The target was UPF0102 protein A2Z21_08125, a bacterial protein. Its binding site spanned helices, strands and a connecting loop, and was rich in arginine and lysine.

Target sequence: MGKSLERGKRGEKQAADFLRGHGYQIIEENYRWRGGEIDLIARDGDFLVFVEVKARSSEAFGLPEEFVNAAKQHKLIRTAQRYLLQHPTELNVRFDVVALSGGTARLHQNAFSLEG

The starting binder was an antibody Fv: VH: EVKLHQSGAELVNPGASVKISCKAPGYAFTRYYIEWVKQRPGHGLEWIGEIDPRNGQTNYNEKFKDKATFTADTSSNTAYMQLSSLTSDDSAVYYCAKGSLDYWGQGTTVTVSS VL: DIELTQSPSSMYASLGERVTITCKASQDVLGFLNWFQQKPGKSPKTLIYHADILQDGVPSRFSGSGSGQDYSLIISSLEFEDMGIYYCLQILAVPATFGGGTKLELK

Here is the predicted structure of the unmutated complex.
Amino acid sequence: MGKSLERGKRGEKQAADFLRGHGYQIIEENYRWRGGEIDLIARDGDFLVFVEVKARSSEAFGLPEEFVNAAKQHKLIRTAQRYLLQHPTELNVRFDVVALSGGTARLHQNAFSLEG
Amino acid sequence: EVKLHQSGAELVNPGASVKISCKAPGYAFTRYYIEWVKQRPGHGLEWIGEIDPRNGQTNYNEKFKDKATFTADTSSNTAYMQLSSLTSDDSAVYYCAKGSLDYWGQGTTVTVSS
Amino acid sequence: DIELTQSPSSMYASLGERVTITCKASQDVLGFLNWFQQKPGKSPKTLIYHADILQDGVPSRFSGSGSGQDYSLIISSLEFEDMGIYYCLQILAVPATFGGGTKLELK
Repeated sequence: MGKSLERGKRGEKQAADFLRGHGYQIIEENYRWRGGEIDLIARDGDFLVFVEVKARSSEAFGLPEEFVNAAKQHKLIRTAQRYLLQHPTELNVRFDVVALSGGTARLHQNAFSLEG
Repeated sequence: EVKLHQSGAELVNPGASVKISCKAPGYAFTRYYIEWVKQRPGHGLEWIGEIDPRNGQTNYNEKFKDKATFTADTSSNTAYMQLSSLTSDDSAVYYCAKGSLDYWGQGTTVTVSS
Repeated sequence: DIELTQSPSSMYASLGERVTITCKASQDVLGFLNWFQQKPGKSPKTLIYHADILQDGVPSRFSGSGSGQDYSLIISSLEFEDMGIYYCLQILAVPATFGGGTKLELK
């Protein structure tokens, strides 16, 4: 049954519309490959932005809504690197989180970084 | 842990076709690619290709593009690989694997009589 | 295609010994390199993914390191159950490709 896939798809559409309202240009939705996936890829001014979409009900107890654990961060960063190999750019790269709760969304720009 | 269950061993005639199945848990089936790998003594391991069960998109190793065909059935959570125009070079153990090849099926032995 | 060259092709080691197996890629694989073990007649068992992340259920004596073109699998203290063949695998490119394997035997 595809109910959980449909639910995730609706959340990502909500996030994409929200980002467009904030002046983002959506480049790609649901970038997938064998090594991972990225929910949304967008342009915000001089940034190429990789976006993680989170439902607030999935937040870990005691952690901020924009929190992405280290394992998930590694997967997102590696998948972003894979995307950049295929789509070279001179834009700066950023990782944002969109947190969804019912009909509302919050944007957390630069929610995590390439620590290094 | 992801458990991938493959169909049983096949003994087939040259020129025939065989279809190997790979069943995954429903909660995982559409979230990851299904990868197919061939293993023969003396030839090592060879990646055949992959399918995204969510949308049916495939990527084939050029070496196998005229040999293998992938399909996926989300209602049964099963991926399939069909091998066609079989020759003795196709006798091997075939594995399915999840995603970044982090969980593997038990393998399916295909023996082409000759 | 990205070629992976494993060294050594075979080795003998004693129980408790530190074992290192290397994998060199013909080009940068950006850490998209896995290590797996295969015992005779058995399916592969992934040990390390993304160069240095330990797979669930794998003993902590296994570790991985490396970047770019050069990667290593390390067994800090060899146990009897660690005998088998070890392979590296890159998943960055299409096609994904495998190393030739390293057979590890008890001395």

Binder residues are marked VH or VL and numbered sequentially along each chain; residues without a chain label belong to the target. However plausible, the structures and binding effects described here were all computed, not measured.

In the starting model, VH E35 and VH E50 formed salt bridges with target R34, VH D52 paired with R32, and VL F32 lay against W33 and R78. Each trial applied one or more swaps to the template, meaning the best design so far, and was compared with it.

## Trial 1: VL G31->F

VL G31->F left the ranking essentially unchanged. This CDR-L1 glycine had only grazed target R78, whereas phenylalanine rested against it. Elsewhere, VH R31 gained a salt bridge to E37 and VH E35 lost its bridge to R34. Gains and losses may have cancelled, and the swap was not kept.

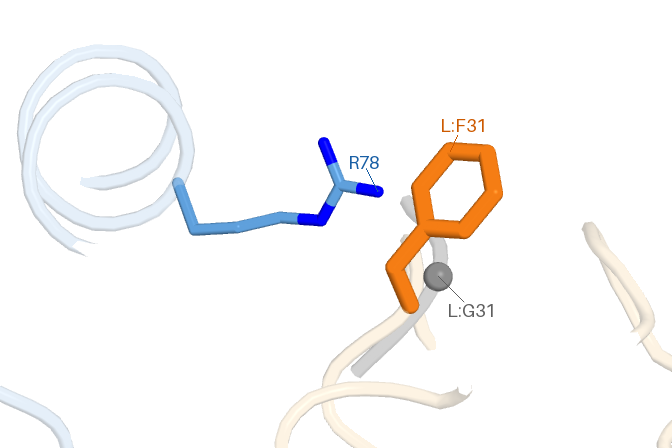
VL G31->F beside target R78, with the old side chain in gray, the new one in orange and the target in blue. Throughout, dashed lines are the polar contacts of just the one model drawn; the text goes by what most predictions agree on, which may be fewer bonds.

## Trial 2: VH G99->V / VL L30->F

With VH G99->V / VL L30->F, the design ranked lower. In the template, VH G99 in CDR-H3 lay at the edge of R34, and the backbone of VL L30 in CDR-L1 hydrogen-bonded to R78. The variant could not be placed reliably on the target, so contacts could not explain the loss. Both swaps were dropped.

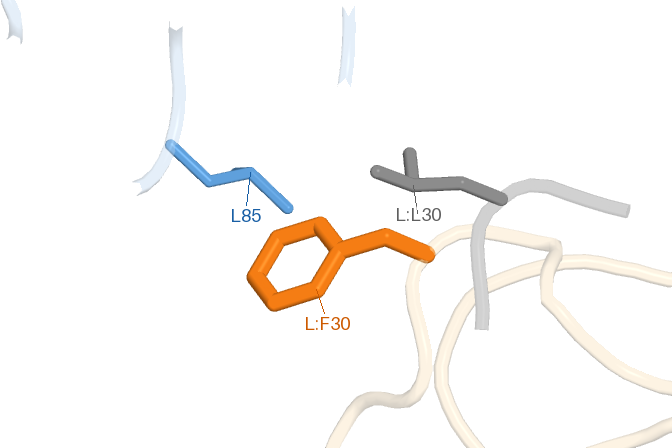
VL L30->F, shown with target L85.

## Trial 3: VL F32->Y

VL F32->Y weakened the modelled interaction and was discarded. The CDR-L1 phenylalanine had lain against W33 and R78, but tyrosine gave no dependable pose. One possibility is that the added hydroxyl lacked room or a hydrogen-bonding partner there.

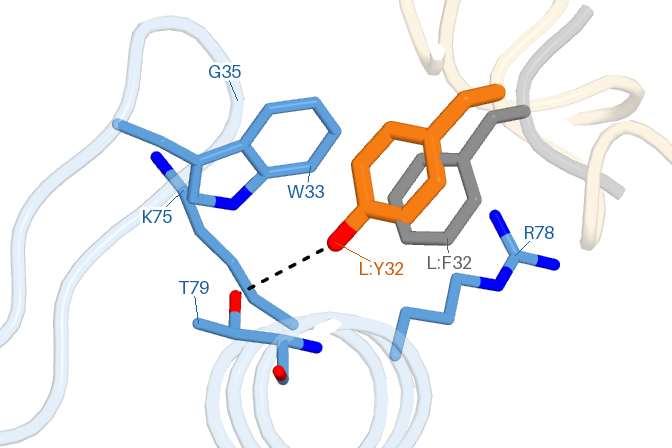
VL F32->Y among target W33, G35, K75, R78 and T79.

## Trial 4: VH Y33->L

VH Y33->L ranked higher and became the template. The CDR-H1 tyrosine had covered R32, W33 and R34 and hydrogen-bonded to the R32 backbone. Leucine gave up that bond but stayed against W33 and R34. Meanwhile, VH R31 gained salt bridges to E12 and D39, although VH E35 lost its bridge to R34. The smaller side chain may have let the loop settle nearer the target's acidic residues.

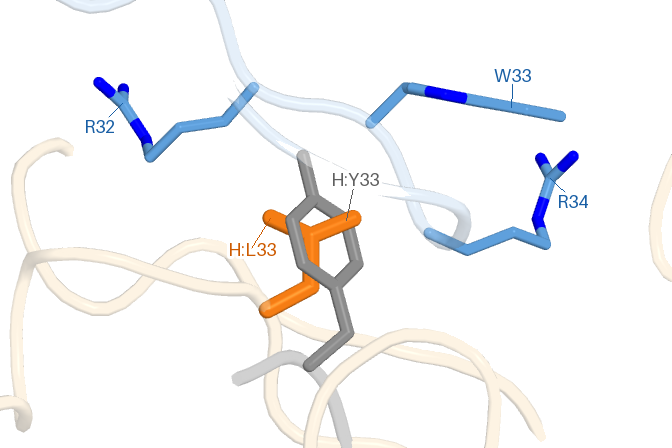
VH Y33->L beside target R32, W33 and R34.

## Trial 5: VH G99->W

The modelled interaction grew stronger with VH G99->W, which was carried forward. Where glycine had hardly reached R34, tryptophan packed against it. A broad indole ring suits arginine's flat, charged end, which plausibly explains the gain. VL Y49 also acquired a hydrogen bond to the G35 backbone, while VH S100 lost its backbone bond with R34.

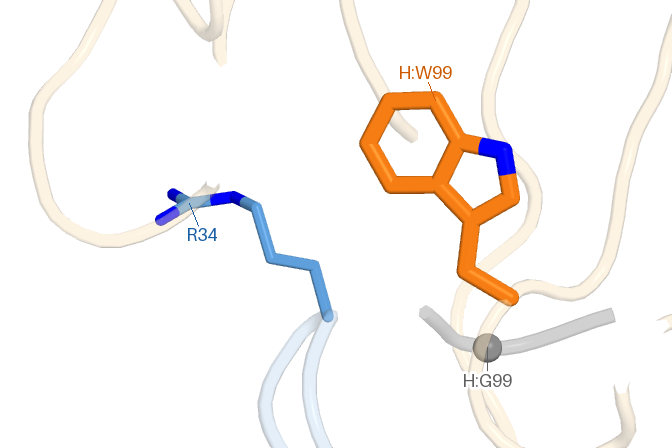
VH G99->W next to target R34.

## Trial 6: VH S100->R

VH S100->R ranked far lower. The CDR-H3 serine had skimmed R34, G35 and G36, whereas arginine brought a positive charge close to K72 and K75. The hydrogen bond from VL Q55 to K75 also disappeared. Repulsion from the lysines was a likely cause, and the template kept its serine.

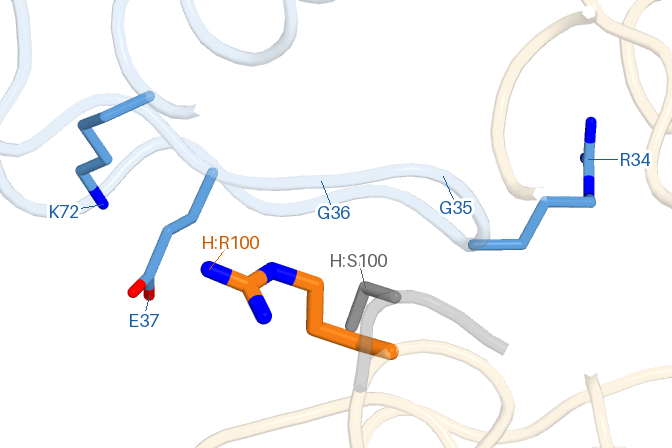
VH S100->R with target R34, G35, G36, E37 and K72.

## Trial 7: VH E50->D / VL Q55->L

Together, VH E50->D / VL Q55->L made the modelled interaction weaker. In CDR-H2, the shorter aspartate preserved the salt bridge to R34 but lost glutamate's packing against it. In CDR-L2, leucine could not reproduce glutamine's hydrogen bond to K75. Either loss could have mattered, and neither swap was retained.

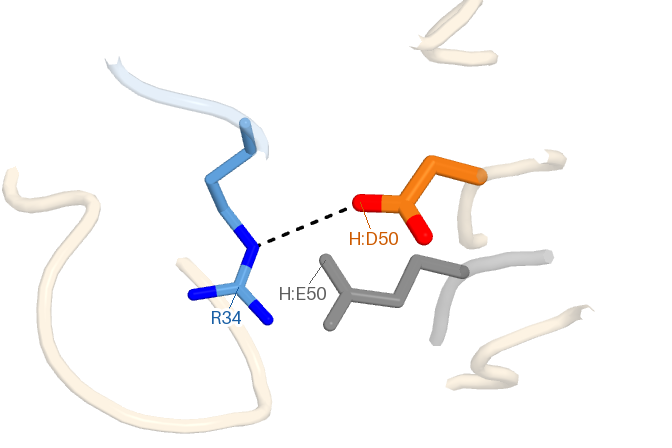
VH E50->D beside target R34.

## Trial 8: VH Y32->S / VH W99->L

VH Y32->S / VH W99->L ranked higher, and both swaps entered the template. In CDR-H1, serine maintained tyrosine's contact with E37, while in CDR-H3 leucine surrendered most of tryptophan's contact with R34. VH S100 gained a hydrogen bond to E37, and VL Y49 lost its hold on G35. Removing the tyrosine's bulk may have outweighed the lost packing, but the swaps were not tested separately.

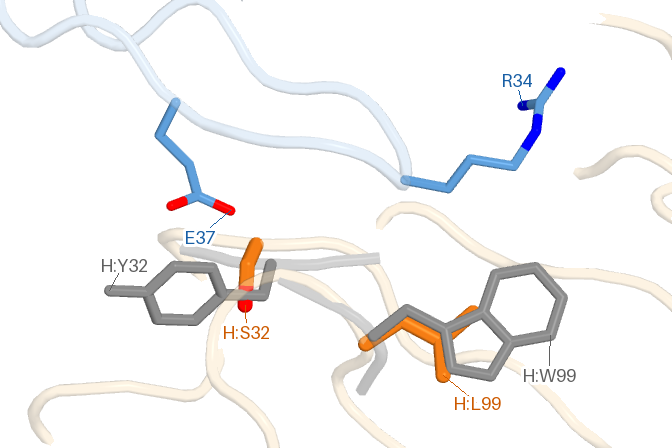
VH Y32->S / VH W99->L with target R34 and E37.

## Trial 9: VH S100->D / VL L30->K

A weaker modelled interaction followed VH S100->D / VL L30->K, so the template stood. Aspartate lay against G35 and G36 and bonded to K75 through its backbone, but serine's hydrogen bond to E37 was gone. Lysine preserved leucine's contact with L85 while losing the backbone bond to R78. An acid near E37 or a base near the arginine-rich helix could each have been unfavorable.

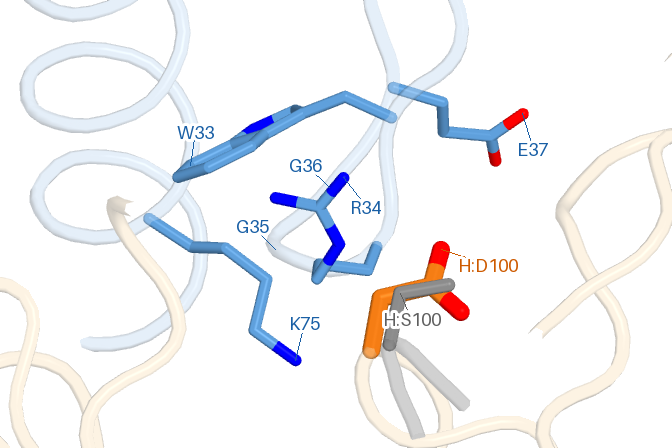
VH S100->D alongside target residues W33 to E37 and K75.

## Trial 10: VH Q57->K

VH Q57->K ranked level with the template and was not adopted. Neither glutamine nor lysine made a lasting target contact from this CDR-H2 position, consistent with the added charge having little effect.

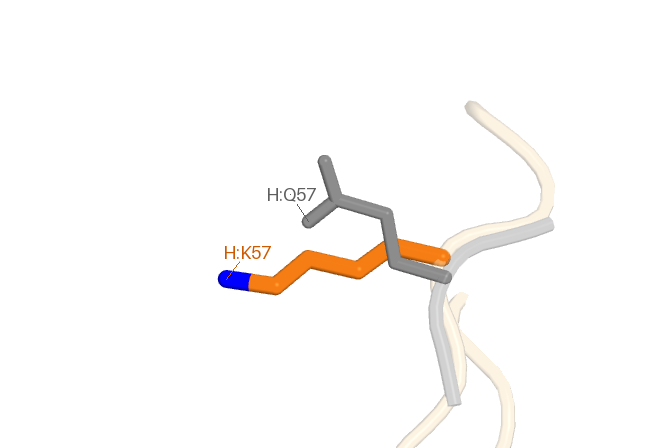
VH Q57->K, with no target residue near enough to be drawn.

## Trial 11: VH P53->T / VH L99->W / VL L30->N / VL D52->K

The combination VH P53->T / VH L99->W / VL L30->N / VL D52->K strengthened the modelled interaction and became the template. Tryptophan restored the packing on R34 that leucine had lacked, and its backbone hydrogen-bonded to R78. VL N30 stayed against L85 but lost that position's backbone bond to R78. VH T53 just reached R32, where proline had made no stable contact, and VL position 52 engaged the target neither before nor after.

The pose also shifted: VH T30 gained contacts with L5 and R32, while VH S32 and VH S100 lost theirs with E37. The tryptophan was a plausible contributor, though this trial alone could not apportion credit.

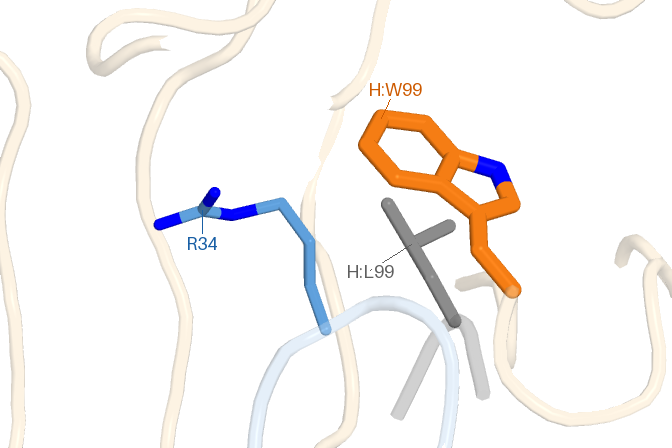
VH L99->W next to target R34.

## Trial 12: VH L101->K

VH L101->K made no appreciable difference to the ranking and was set aside. This CDR-H3 position hydrogen-bonded to K75 through its backbone, so the bond survived the change of side chain. Lysine's charge came near K72, and VH T30 lost contacts with L5 and R32, yet these changes were apparently tolerated.

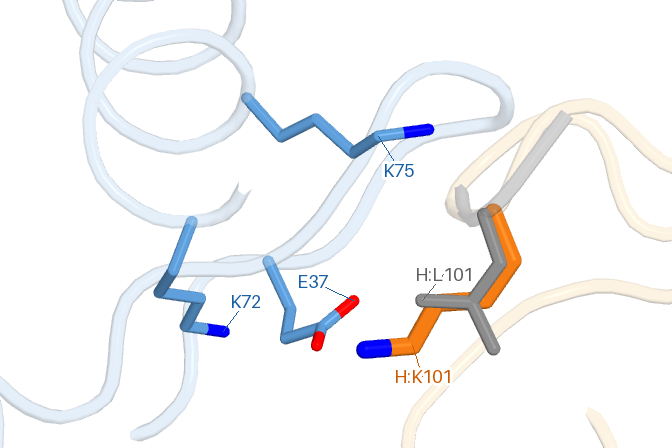
VH L101->K with target E37, K72 and K75.

## Trial 13: VH W99->A

With VH W99->A, the modelled interaction became much weaker, so tryptophan stayed. Alanine scarcely reached R34, and the position's backbone bond to R78 was lost. VH S32 also lost hydrogen bonds to the backbones of W33 and G36, and a new bond from VH S100 to R78 did not compensate. Like trial 5, this single swap suggested that the large ring mattered, both for covering R34 and perhaps for positioning CDR-H1.

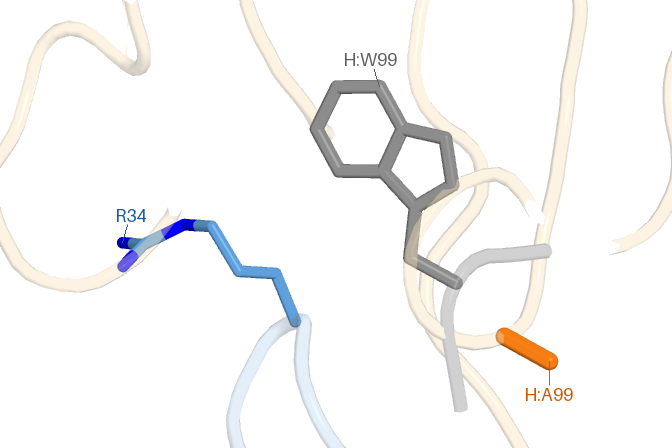
VH W99->A beside target R34.

## Trial 14: VH R31->Y / VH L33->E / VH D102->Q / VL I91->Y

VH R31->Y / VH L33->E / VH D102->Q / VL I91->Y ranked far below the template and was rejected. VH R31 in CDR-H1 had formed salt bridges with E37, D39 and E52, and VH D102 in CDR-H3 with K75 and R78. VH L33 and, in CDR-L3, VL I91 had both rested on W33 and R34. No trustworthy pose emerged for the variant. Losing complementary charges while disturbing hydrophobic packing probably hurt, but no single swap could be blamed.

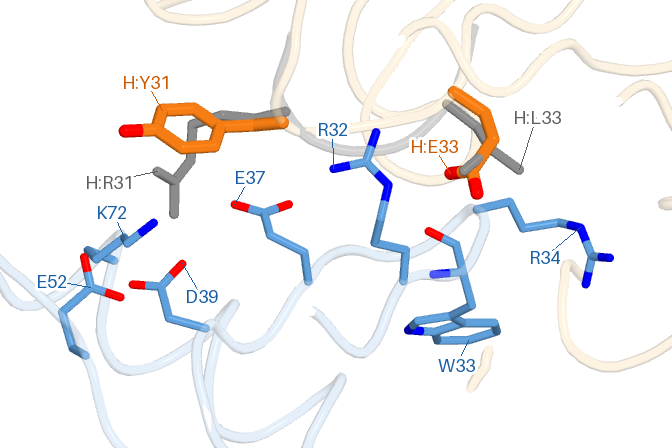
VH R31->Y / VH L33->E, with the variant laid onto the earlier design's pose, among target R32, W33, R34, E37, D39, E52 and K72.

## Trial 15: VH G26->K / VH R31->Y / VH S32->R / VH T53->I

VH G26->K / VH R31->Y / VH S32->R / VH T53->I greatly weakened the modelled interaction, and none of the swaps was kept. VH Y31 made no stable contact, forfeiting arginine's salt bridges. VH R32 exchanged serine's hydrogen bonds with R32, W33 and G36 for one with N30, and lay against the like-charged target R32. VH position 26 still only brushed S4, and VH I53 lost threonine's marginal contact. The swaps at VH positions 31 and 32 seemed the likeliest causes, although neither was isolated.

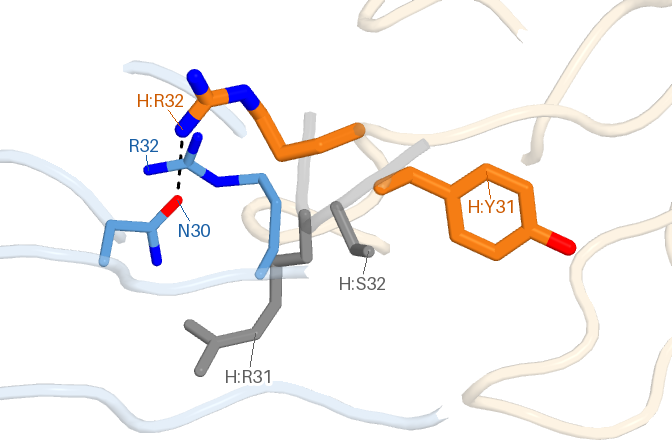
VH S32->R / VH R31->Y, with the old binder laid onto the new pose, beside target N30 and R32.

## What the predictions favored

The best design came from trial 11 and ranked far higher than the start. It carried VH Y32->S / VH Y33->L / VH P53->T / VH G99->W / VL L30->N / VL D52->K, and its interface was predicted with confidence.

Final sequence: VH: EVKLHQSGAELVNPGASVKISCKAPGYAFTRSLIEWVKQRPGHGLEWIGEIDTRNGQTNYNEKFKDKATFTADTSSNTAYMQLSSLTSDDSAVYYCAKWSLDYWGQGTTVTVSS VL: DIELTQSPSSMYASLGERVTITCKASQDVNGFLNWFQQKPGKSPKTLIYHAKILQDGVPSRFSGSGSGQDYSLIISSLEFEDMGIYYCLQILAVPATFGGGTKLELK

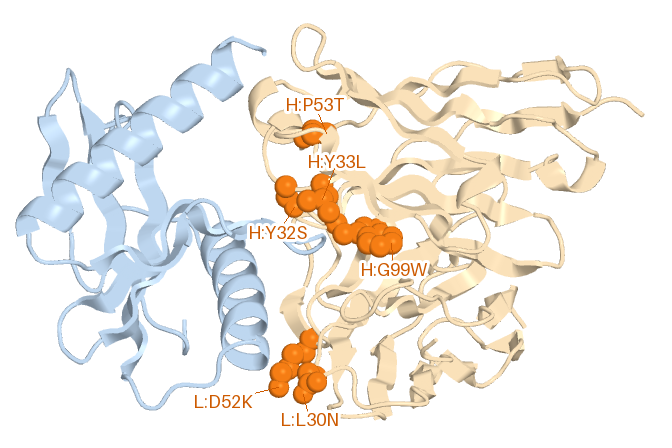
The whole final complex, with the target in pale blue, the binder in pale orange and side chains that differ from the start as orange spheres.

The predictions favored a binder that enclosed target W33 and R34, using tryptophan at VH 99, leucine at VH 33, glutamate at VH 50, phenylalanine at VL 32 and isoleucine at VL 91. Single swaps supported the tryptophan, leucine and phenylalanine, while the others rested on contacts and combined swaps.

Around this core, the favored design matched charge locally. VH R31 met the acidic E37, D39 and E52, VH D52 met R32, and VH D102 met K75 and R78. Small, neutral serines at VH 32 and VH 100 hydrogen-bonded along the target loop. The predictions argued against a tiny side chain at VH 99, tyrosine at VL 32 and arginine at VH 100. Less certainly, because other swaps accompanied them, they also disfavored aspartate at VH 100, arginine at VH 32 and the loss of VH R31.